The target is a helix-turn-helix transcriptional regulator from Bacillales: MAQAKKVVEQAETRLTSKELQDAEDAYCSIENALDIIGGKWSFLILRELYEGPQRFNELRRRLHGISPKSLTDALRHLEANGVVERRVFATVPVTVEYSVTNKGHAFHAVLKAMKKWGKEWA

The starting binder is a nanobody of 122 residues: QVQLQESGGGLVQAGGSLRLSCAASGNILSFEFAGWYRQAPGKEREFVAGILWGGETVYADSVKGRFTISRDNAKNTVYLQMNSLKPEDTAVYYCAVGFDVDIITDSDIAYWGQGTQVTVSS

In silico complex, binder last:
Amino acid sequence: MAQAKKVVEQAETRLTSKELQDAEDAYCSIENALDIIGGKWSFLILRELYEGPQRFNELRRRLHGISPKSLTDALRHLEANGVVERRVFATVPVTVEYSVTNKGHAFHAVLKAMKKWGKEWA
Amino acid sequence: QVQLQESGGGLVQAGGSLRLSCAASGNILSFEFAGWYRQAPGKEREFVAGILWGGETVYADSVKGRFTISRDNAKNTVYLQMNSLKPEDTAVYYCAVGFDVDIITDSDIAYWGQGTQVTVSS
């Protein structure tokens, strides 16, 4: 008469809840980072902006091959995610500059690692 | 591909008012800059007023205080309210959009409207 209950307990102990949660946390965190930064142009824009604030045409000139629309889309994506900020100055003529936020600066170490890996393995 | 269509031009007595409209076939918020230029016979096209993606406005000195630029994002339309009109304001008025605002010149404009005539009689 005593049967089968042990099977359920053993199935529940095969993997610890911590091991499953750790794997899920790592996946979610990586996906979140990718969603926040975006594609290739976002990384290259950040590379340029780590050197200091820049205007749109300065960025376009340094990012060979980028279209004005692609640059606009990437800058707006980075701004919407709090990585880059857009500032308007009352100069003559009016000036718009893009710069890296505190959140964007925290990503700099990740970009450096990508650059090192790319240099060694590409 | 964005098409811009101006309307609202016409003949008005000095001191009068007109409201120009510019309807865009595409999303006007895809651009950093939307605005108005004008060209009188025998003169170069000159900047009149602009509105930036974030809502900031800029005016030529000759129209400051008399003209007001605004935007209706739901209707994809830019407006120019022209008050206290002078004979010197007589020109063809062109709607324009561009991706950069650092220097507001003809070379930064991505798309132009066909123009609408404004004539201010004395």

The site combines helices and strands of the target. At the outset, the nanobody's CDR1 and CDR2 loops meet target Arg76, Arg86 and Val88, while CDR3 lies against target Phe56, Asn57, Pro68, Lys69 and Val96. Residues are numbered sequentially along each chain, not by an antibody scheme.

All structures and binding outcomes here are computed, not measured. Each variant makes one or more swaps in the template, the best binder so far, and replaces it only if predicted to bind better.

## Variant 1: position 103

How does swapping isoleucine 103 to tyrosine fare against the starting design?

Result: It is predicted to fare better, and becomes the template.

In CDR3, Ile103 only grazes target Pro93. Tyr103 rests against both Pro93 and Val94 and hydrogen-bonds to the Val94 backbone. A ring tipped with a hydroxyl seems well suited to this target loop, which offers nonpolar side chains beside an accessible backbone.

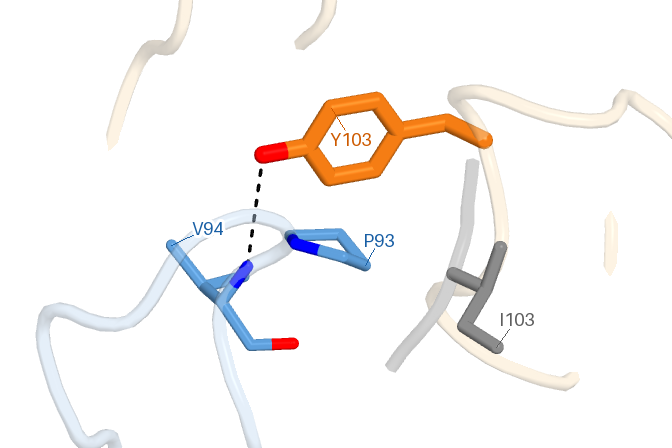
Isoleucine 103 to tyrosine beside target Pro93 and Val94, with the old binder overlaid on the new pose, the old side chain gray, the new one orange and the target blue. Throughout, dashed lines are the polar contacts of just the one model drawn; the discussion ignores those that don't recur across predictions.

## Variant 2: position 99

Is there any binding benefit from phenylalanine 99 to leucine?

Result: None. It is a large predicted liability.

Phe99 in CDR3 sits against target Phe56, Pro68 and Lys69. With leucine, the binder cannot be placed reliably on the target. Leucine is still hydrophobic, so the patch probably needs the broad face of an aromatic ring.

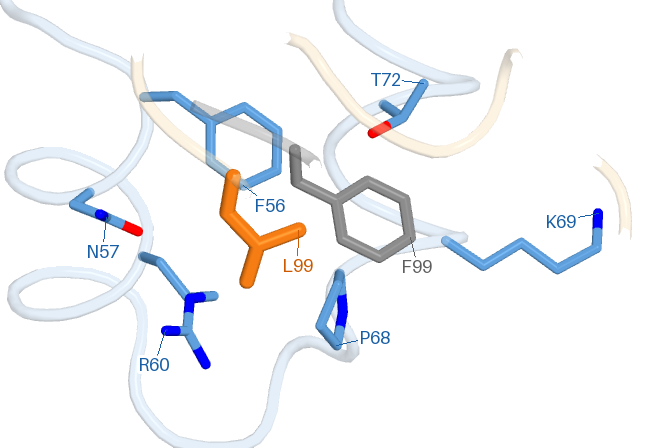
Phenylalanine 99 to leucine, near target Phe56, Pro68 and Lys69.

## Variant 3: positions 29 and 31

What is the binding outcome of leucine 29 to proline with phenylalanine 31 to glutamate?

Result: A large predicted reduction.

In the template's CDR1, the Leu29 backbone hydrogen-bonds to target Arg76, which Phe31 just brushes. The variant has no dependable pose. Proline may distort the loop, or glutamate may be a poor substitute for a nonpolar ring, but the effects cannot be separated.

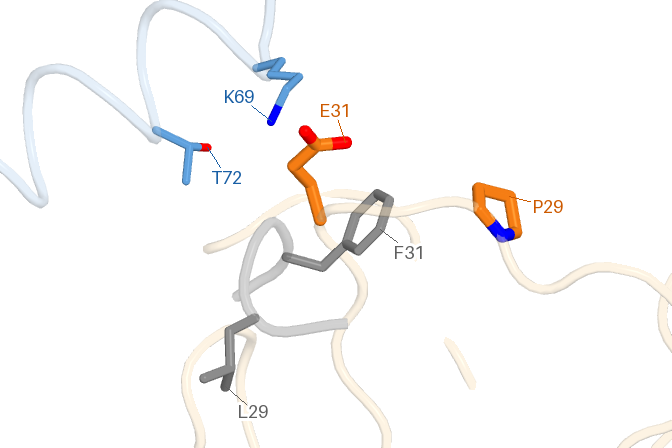
Leucine 29 to proline and phenylalanine 31 to glutamate, near target Lys69 and Thr72.

## Variant 4: positions 53 and 58

Would swapping tryptophan 53 to tyrosine and valine 58 to isoleucine cost the binder grip?

Result: No, its grip is predicted to tighten, and both swaps join the template.

These CDR2 positions keep their partners: residue 53 lies against target Arg76 and Arg86, and residue 58 against target Val94. The smaller ring or the longer aliphatic chain may fit more snugly, though the contacts do not explain the gain.

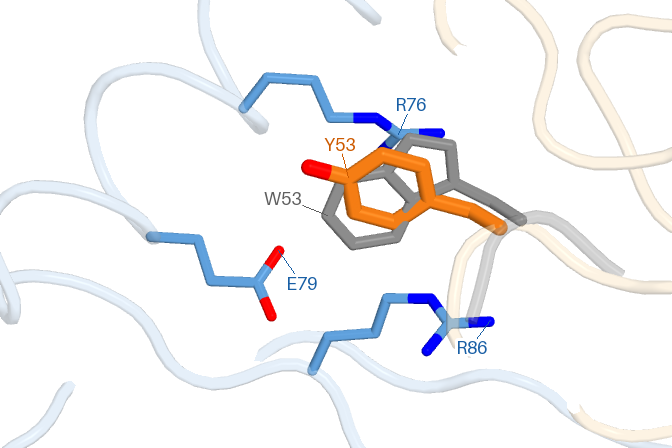
Tryptophan 53 to tyrosine, beside target Arg76, Glu79 and Arg86.

## Variant 5: position 103

After tyrosine 103 to tryptophan, how well does the nanobody bind?

Result: Far less well than before, by prediction.

Tyrosine's packing and hydrogen bond at target Pro93 and Val94 disappear, and Trp103 finds no lasting partner. Binder Asp108 also loses its hydrogen bond to target Asn57. Being aromatic is apparently not enough here, and the larger ring may not fit.

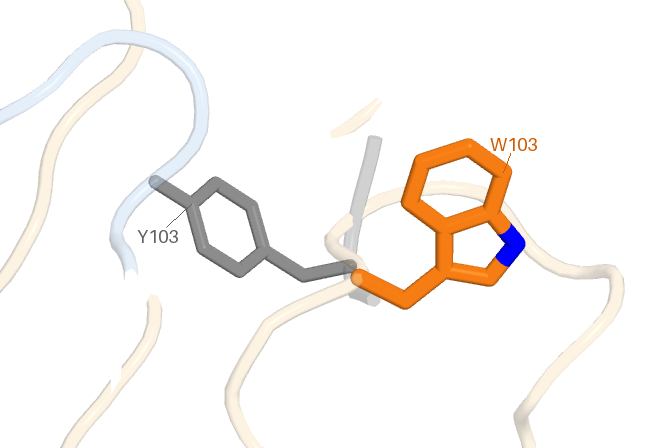
Tyrosine 103 to tryptophan, with the old binder overlaid on the new pose and no target residue close enough to draw.

## Variant 6: positions 53 and 108

How does tyrosine 53 to isoleucine with aspartate 108 to asparagine compare with the template?

Result: It is predicted to fare far worse.

Ile53 still touches target Arg76 and Arg86, but lacks the aromatic face that arginines often favor. In CDR3, Asn108 gives up aspartate's hydrogen bond to target Asn57. Either change, or both, could account for the drop.

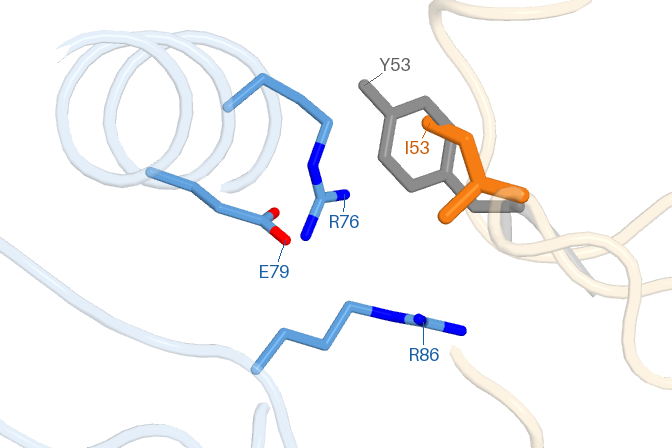
Tyrosine 53 to isoleucine, beside target Arg76, Glu79 and Arg86.

## Variant 7: position 98

Does glycine 98 to alanine bring any binding benefit?

Result: No, it is a predicted liability.

Neither residue at this CDR3 position keeps contact with the target, and binder Asp100 even gains a hydrogen bond to the backbone of target Asn57. The contacts leave the loss unexplained. Perhaps the loop needs glycine's flexibility or small size.

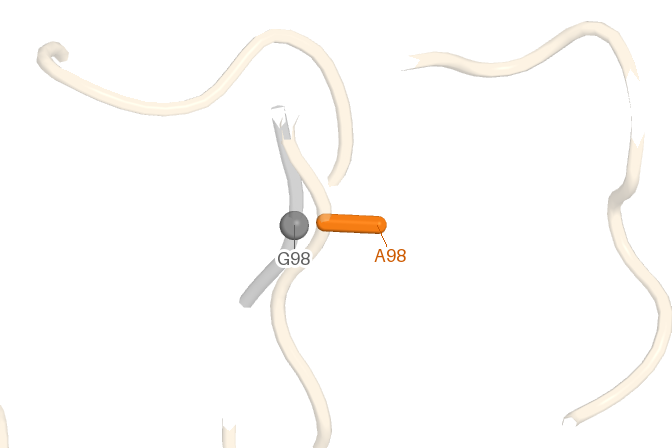
Glycine 98 to alanine, with no target residue near enough to show.

## Variant 8: position 110

What does alanine 110 to aspartate do to binding?

Result: It reduces predicted binding.

Ala110 in CDR3 has no stable target partner, whereas Asp110 forms a salt bridge with target Arg60. Binder Asp100 gains links to target Arg55 and the Asn57 backbone but loses its bond to the Asn57 side chain, and binder Phe99 leaves target Lys69. A new salt bridge may not repay the rearrangement around it.

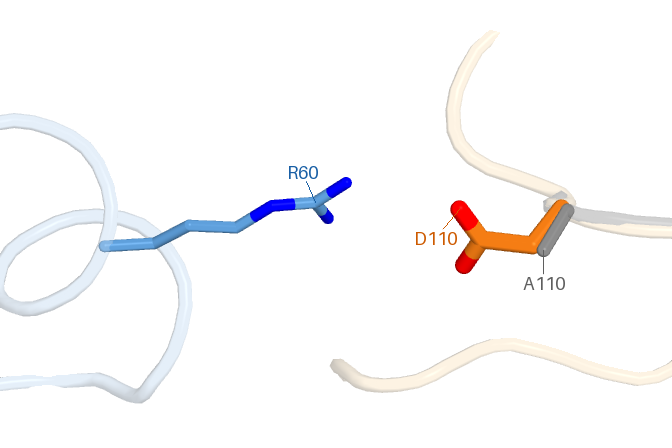
Alanine 110 to aspartate beside target Arg60, with the old binder overlaid on the new pose.

## Variant 9: positions 54 and 103

With glycine 54 to asparagine and tyrosine 103 to valine, would the binder lose grip?

Result: Yes, its modelled grip loosens greatly.

The template's Gly54, in CDR2, skims target Arg86, while Tyr103 holds target Pro93 and Val94. No trustworthy pose emerges for the variant. Valine lacks tyrosine's reach and hydroxyl, a plausible cause, although replacing glycine could also strain CDR2.

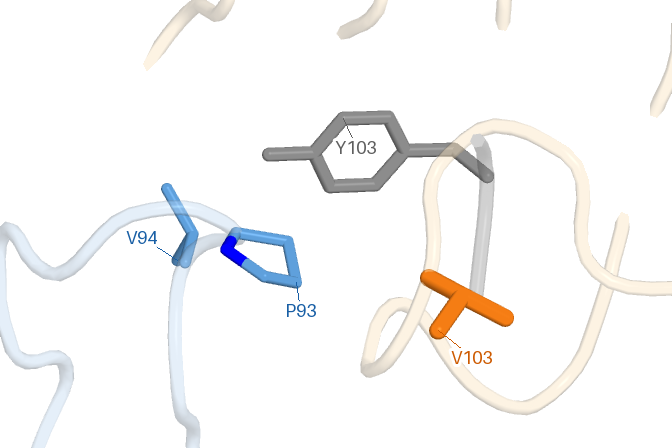
Tyrosine 103 to valine near target Pro93 and Val94, with the variant overlaid on the earlier pose.

## Variant 10: positions 52 and 53

How well does the nanobody bind after leucine 52 to aspartate and tyrosine 53 to tryptophan?

Result: It is expected to bind far less well.

In the template, Leu52 leans on target Val88 and Tyr53 on target Arg76 and Arg86. The variant's placement is uncertain. Since earlier designs accommodate Trp53, suspicion falls on the charge introduced beside nonpolar Val88, but that swap is not tested alone.

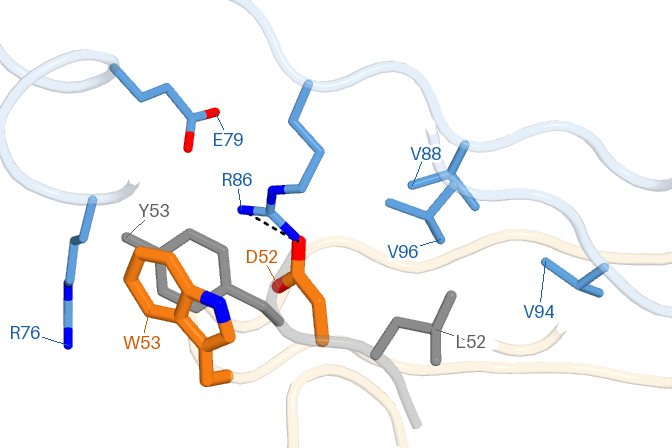
Leucine 52 to aspartate and tyrosine 53 to tryptophan, near target Arg76, Arg86 and Val88.

## Variant 11: position 99

How does phenylalanine 99 to tryptophan fare against the template?

Result: About equally in the prediction, so Phe99 stays.

Trp99 covers the same target residues, Phe56, Pro68 and Lys69, and binder Asp100 adds a hydrogen bond to the target's Asn57 backbone. Set beside the leucine result, this suggests that a ring matters but extra bulk adds little.

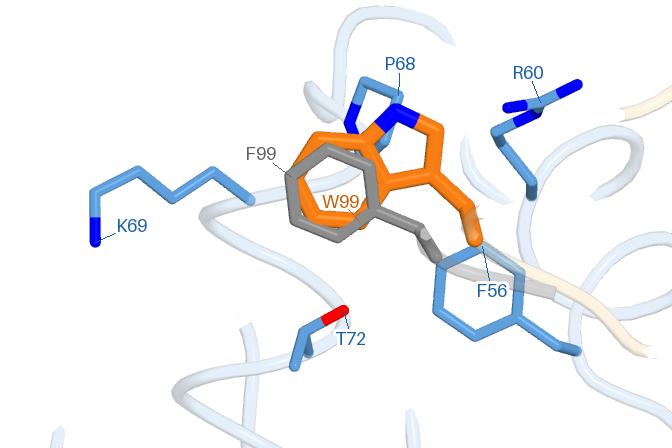
Phenylalanine 99 to tryptophan, beside target Phe56, Pro68 and Lys69.

## Variant 12: positions 101 and 104

Is there any benefit from valine 101 to threonine with isoleucine 104 to leucine?

Result: Yes, a predicted benefit, and both CDR3 swaps enter the template.

Thr101 keeps valine's contact with target Val96 and adds hydrogen bonds to target Arg55 and the Val94 backbone. Leu104 rests on target Pro93, as isoleucine does. Binder Asp100 and Asp102 gain salt bridges to Arg55, and Asp100 bonds to the target's Asn57 backbone, while Phe99 leaves target Lys69. Threonine, a valine-sized residue with a hydroxyl, plausibly organizes this polar network, though the credit belongs to the pair.

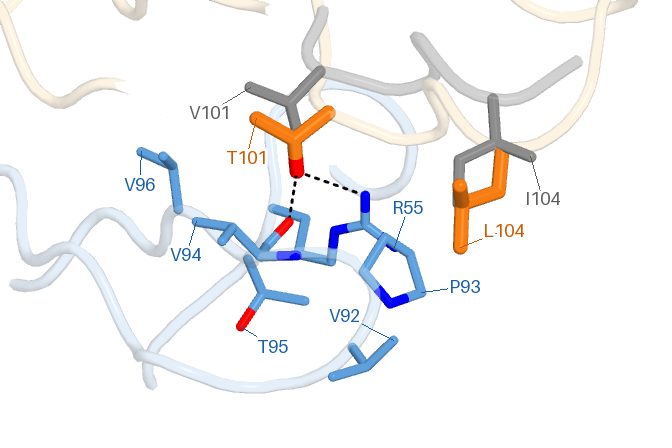
Valine 101 to threonine and isoleucine 104 to leucine, beside target Arg55, Pro93, Val94 and Val96.

## Variant 13: positions 52 and 104

What is the outcome of leucine 52 to alanine with leucine 104 to glutamate?

Result: A steep reduction in predicted binding.

In this template, Leu52 only brushes target Arg86, Val88, Val94 and Val96, and Leu104 covers target Pro93. The variant yields no reliable pose. Shrinking one leucine and replacing the other with a charge may both remove hydrophobic support.

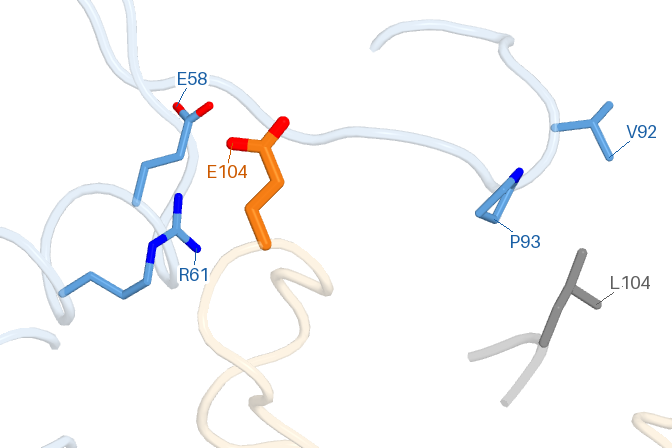
Leucine 104 to glutamate near target Glu58, Arg61, Val92 and Pro93, with the variant overlaid on the earlier pose.

## Variant 14: positions 29 and 58

Would leucine 29 to glutamine and isoleucine 58 to glutamine weaken the grip?

Result: Yes, it is predicted to loosen.

Residue 29 still grazes target Arg76, and residue 58 still meets target Val94. Binder Leu52 and Leu104 even gain packing against target Val94 and Val92, respectively. The contacts offer no clear cause, though polar glutamine may suit Val94 less well than isoleucine does.

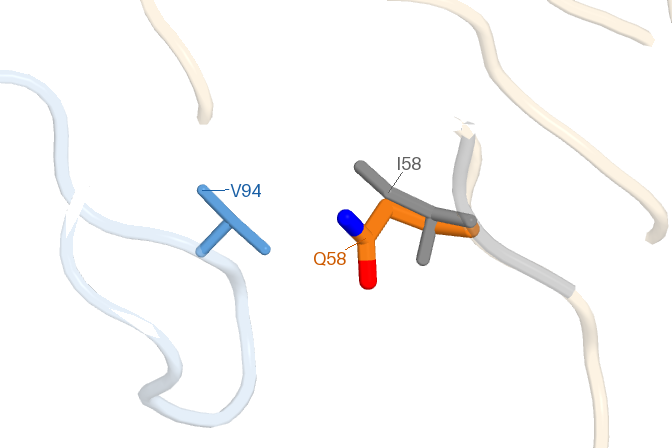
Isoleucine 58 to glutamine, beside target Val94.

## Variant 15: position 103

After tyrosine 103 to isoleucine, how well does the nanobody bind?

Result: Less well than before, according to the prediction.

Restoring the starting residue removes its packing and hydrogen bond at target Val94, leaving a faint touch on Pro93. Binder Leu52 and Thr101 pick up contact with Val94, apparently without compensating. This single swap supports tyrosine's value in the current template too.

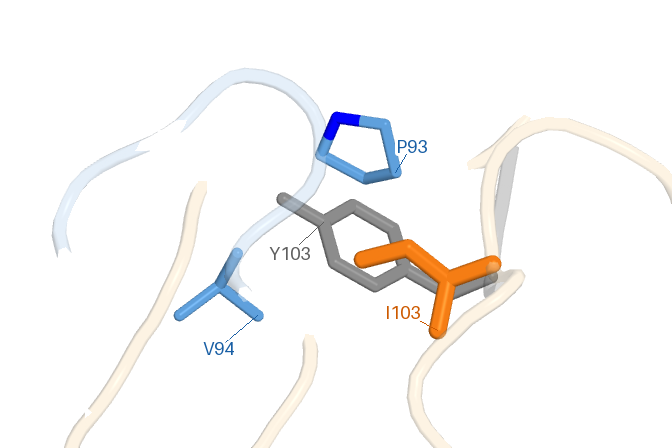
Tyrosine 103 to isoleucine, beside target Pro93 and Val94.

## Variant 16: positions 30 and 99

How does serine 30 to tyrosine with phenylalanine 99 to tyrosine fare?

Result: Predicted binding is about equal, and neither swap is kept.

Ser30 in CDR1 hardly reaches target Thr72, whereas Tyr30 lies against target Lys69, Thr72 and Asp73 and hydrogen-bonds to Asp73. Tyr99 keeps the contacts with target Phe56 and Pro68. Binder Asp100 loses a hydrogen bond to target Asn57, which may offset the added surface.

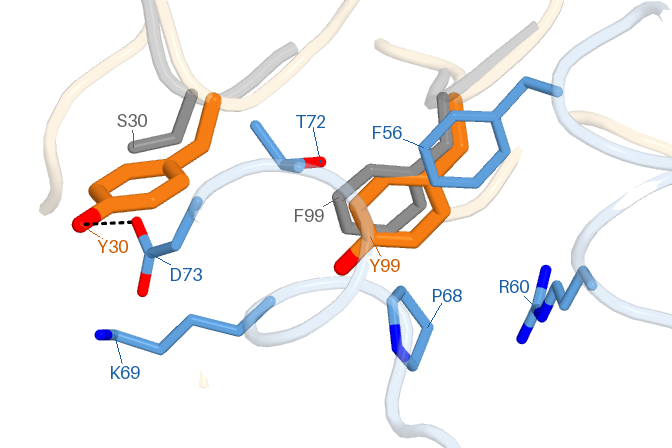
Serine 30 to tyrosine and phenylalanine 99 to tyrosine, near target Phe56, Pro68, Lys69, Thr72 and Asp73.

## Variant 17: positions 99 and 103

Does binding benefit from phenylalanine 99 to tyrosine with tyrosine 103 to threonine?

Result: No, the pair is a large predicted liability.

Tyr99 retains target Phe56 and Pro68 and adds Lys69, but Thr103 loses hold of target Pro93 and Val94. Binder Thr101 and Asp108 release target Val96 and Asn57, respectively, despite new contacts from binder Glu32 and Leu52. Because Tyr99 appears tolerated in variant 16, Thr103 is the likelier cause.

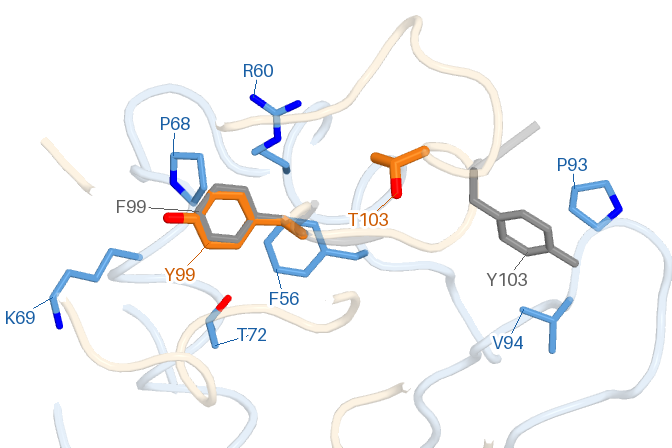
Phenylalanine 99 to tyrosine and tyrosine 103 to threonine, near target Phe56, Pro68, Pro93 and Val94.

## Variant 18: positions 100 and 103

What is the binding outcome of aspartate 100 to glutamate with tyrosine 103 to phenylalanine?

Result: A large predicted reduction.

Asp100 forms a salt bridge with target Arg55, touches Phe56 and hydrogen-bonds to Asn57, whereas the longer Glu100 merely rests on Asn57. Phe103 still touches target Val94 but loses the hydrogen bond and the Pro93 contact. Binder Asp102 also parts from Arg55. Both swaps look conservative, yet together they seem to upset a precise geometry.

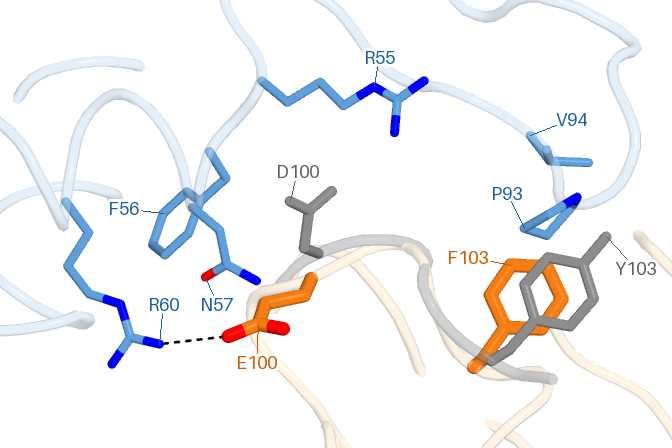
Aspartate 100 to glutamate and tyrosine 103 to phenylalanine, near target Arg55, Asn57, Pro93 and Val94.

## What this target wants

The best design overall is variant 12: QVQLQESGGGLVQAGGSLRLSCAASGNILSFEFAGWYRQAPGKEREFVAGILYGGETIYADSVKGRFTISRDNAKNTVYLQMNSLKPEDTAVYYCAVGFDTDYLTDSDIAYWGQGTQVTVSS

It carries Tyr53, Ile58, Thr101, Tyr103 and Leu104. Its interface is modelled with confidence, and it is predicted to bind far better than the starting nanobody.

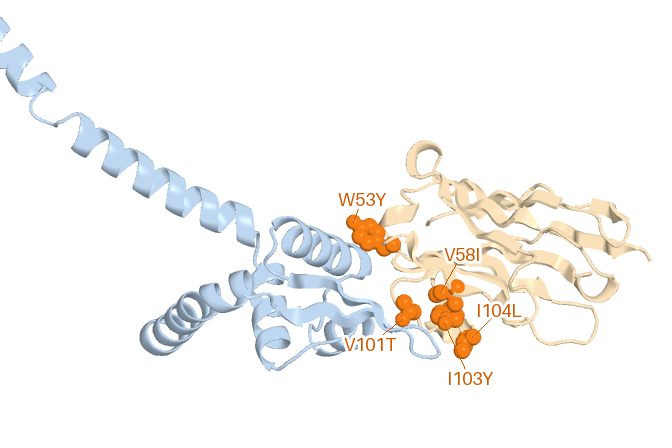
The whole final complex, with the target pale blue, the binder pale orange and side chains that differ from the start as orange spheres.

The predictions favor a CDR3 that combines packing with precise polar contacts. Position 99 wants an aromatic ring against target Phe56 and Pro68. Position 103 prefers tyrosine against target Pro93 and Val94, with nonpolar Leu104 alongside. Binder Asp100, Thr101 and Asp102 gather around target Arg55, while Asp100 and Asp108 hold target Asn57.

Elsewhere, the favored design sets Tyr53 against target Arg76 and Arg86, pairs acidic Glu32 and Glu56 with Arg86, and places hydrophobic Ile58 on target Val94.

The predictions argue against replacing Tyr103, removing the ring at 99, enlarging Gly98 or putting aspartate at 110. Paired swaps also caution, less conclusively, against acidic residues at 52 or 104, lengthening Asp100, and proline with glutamate in CDR1. Added contacts tend to improve predicted binding only when the existing network survives.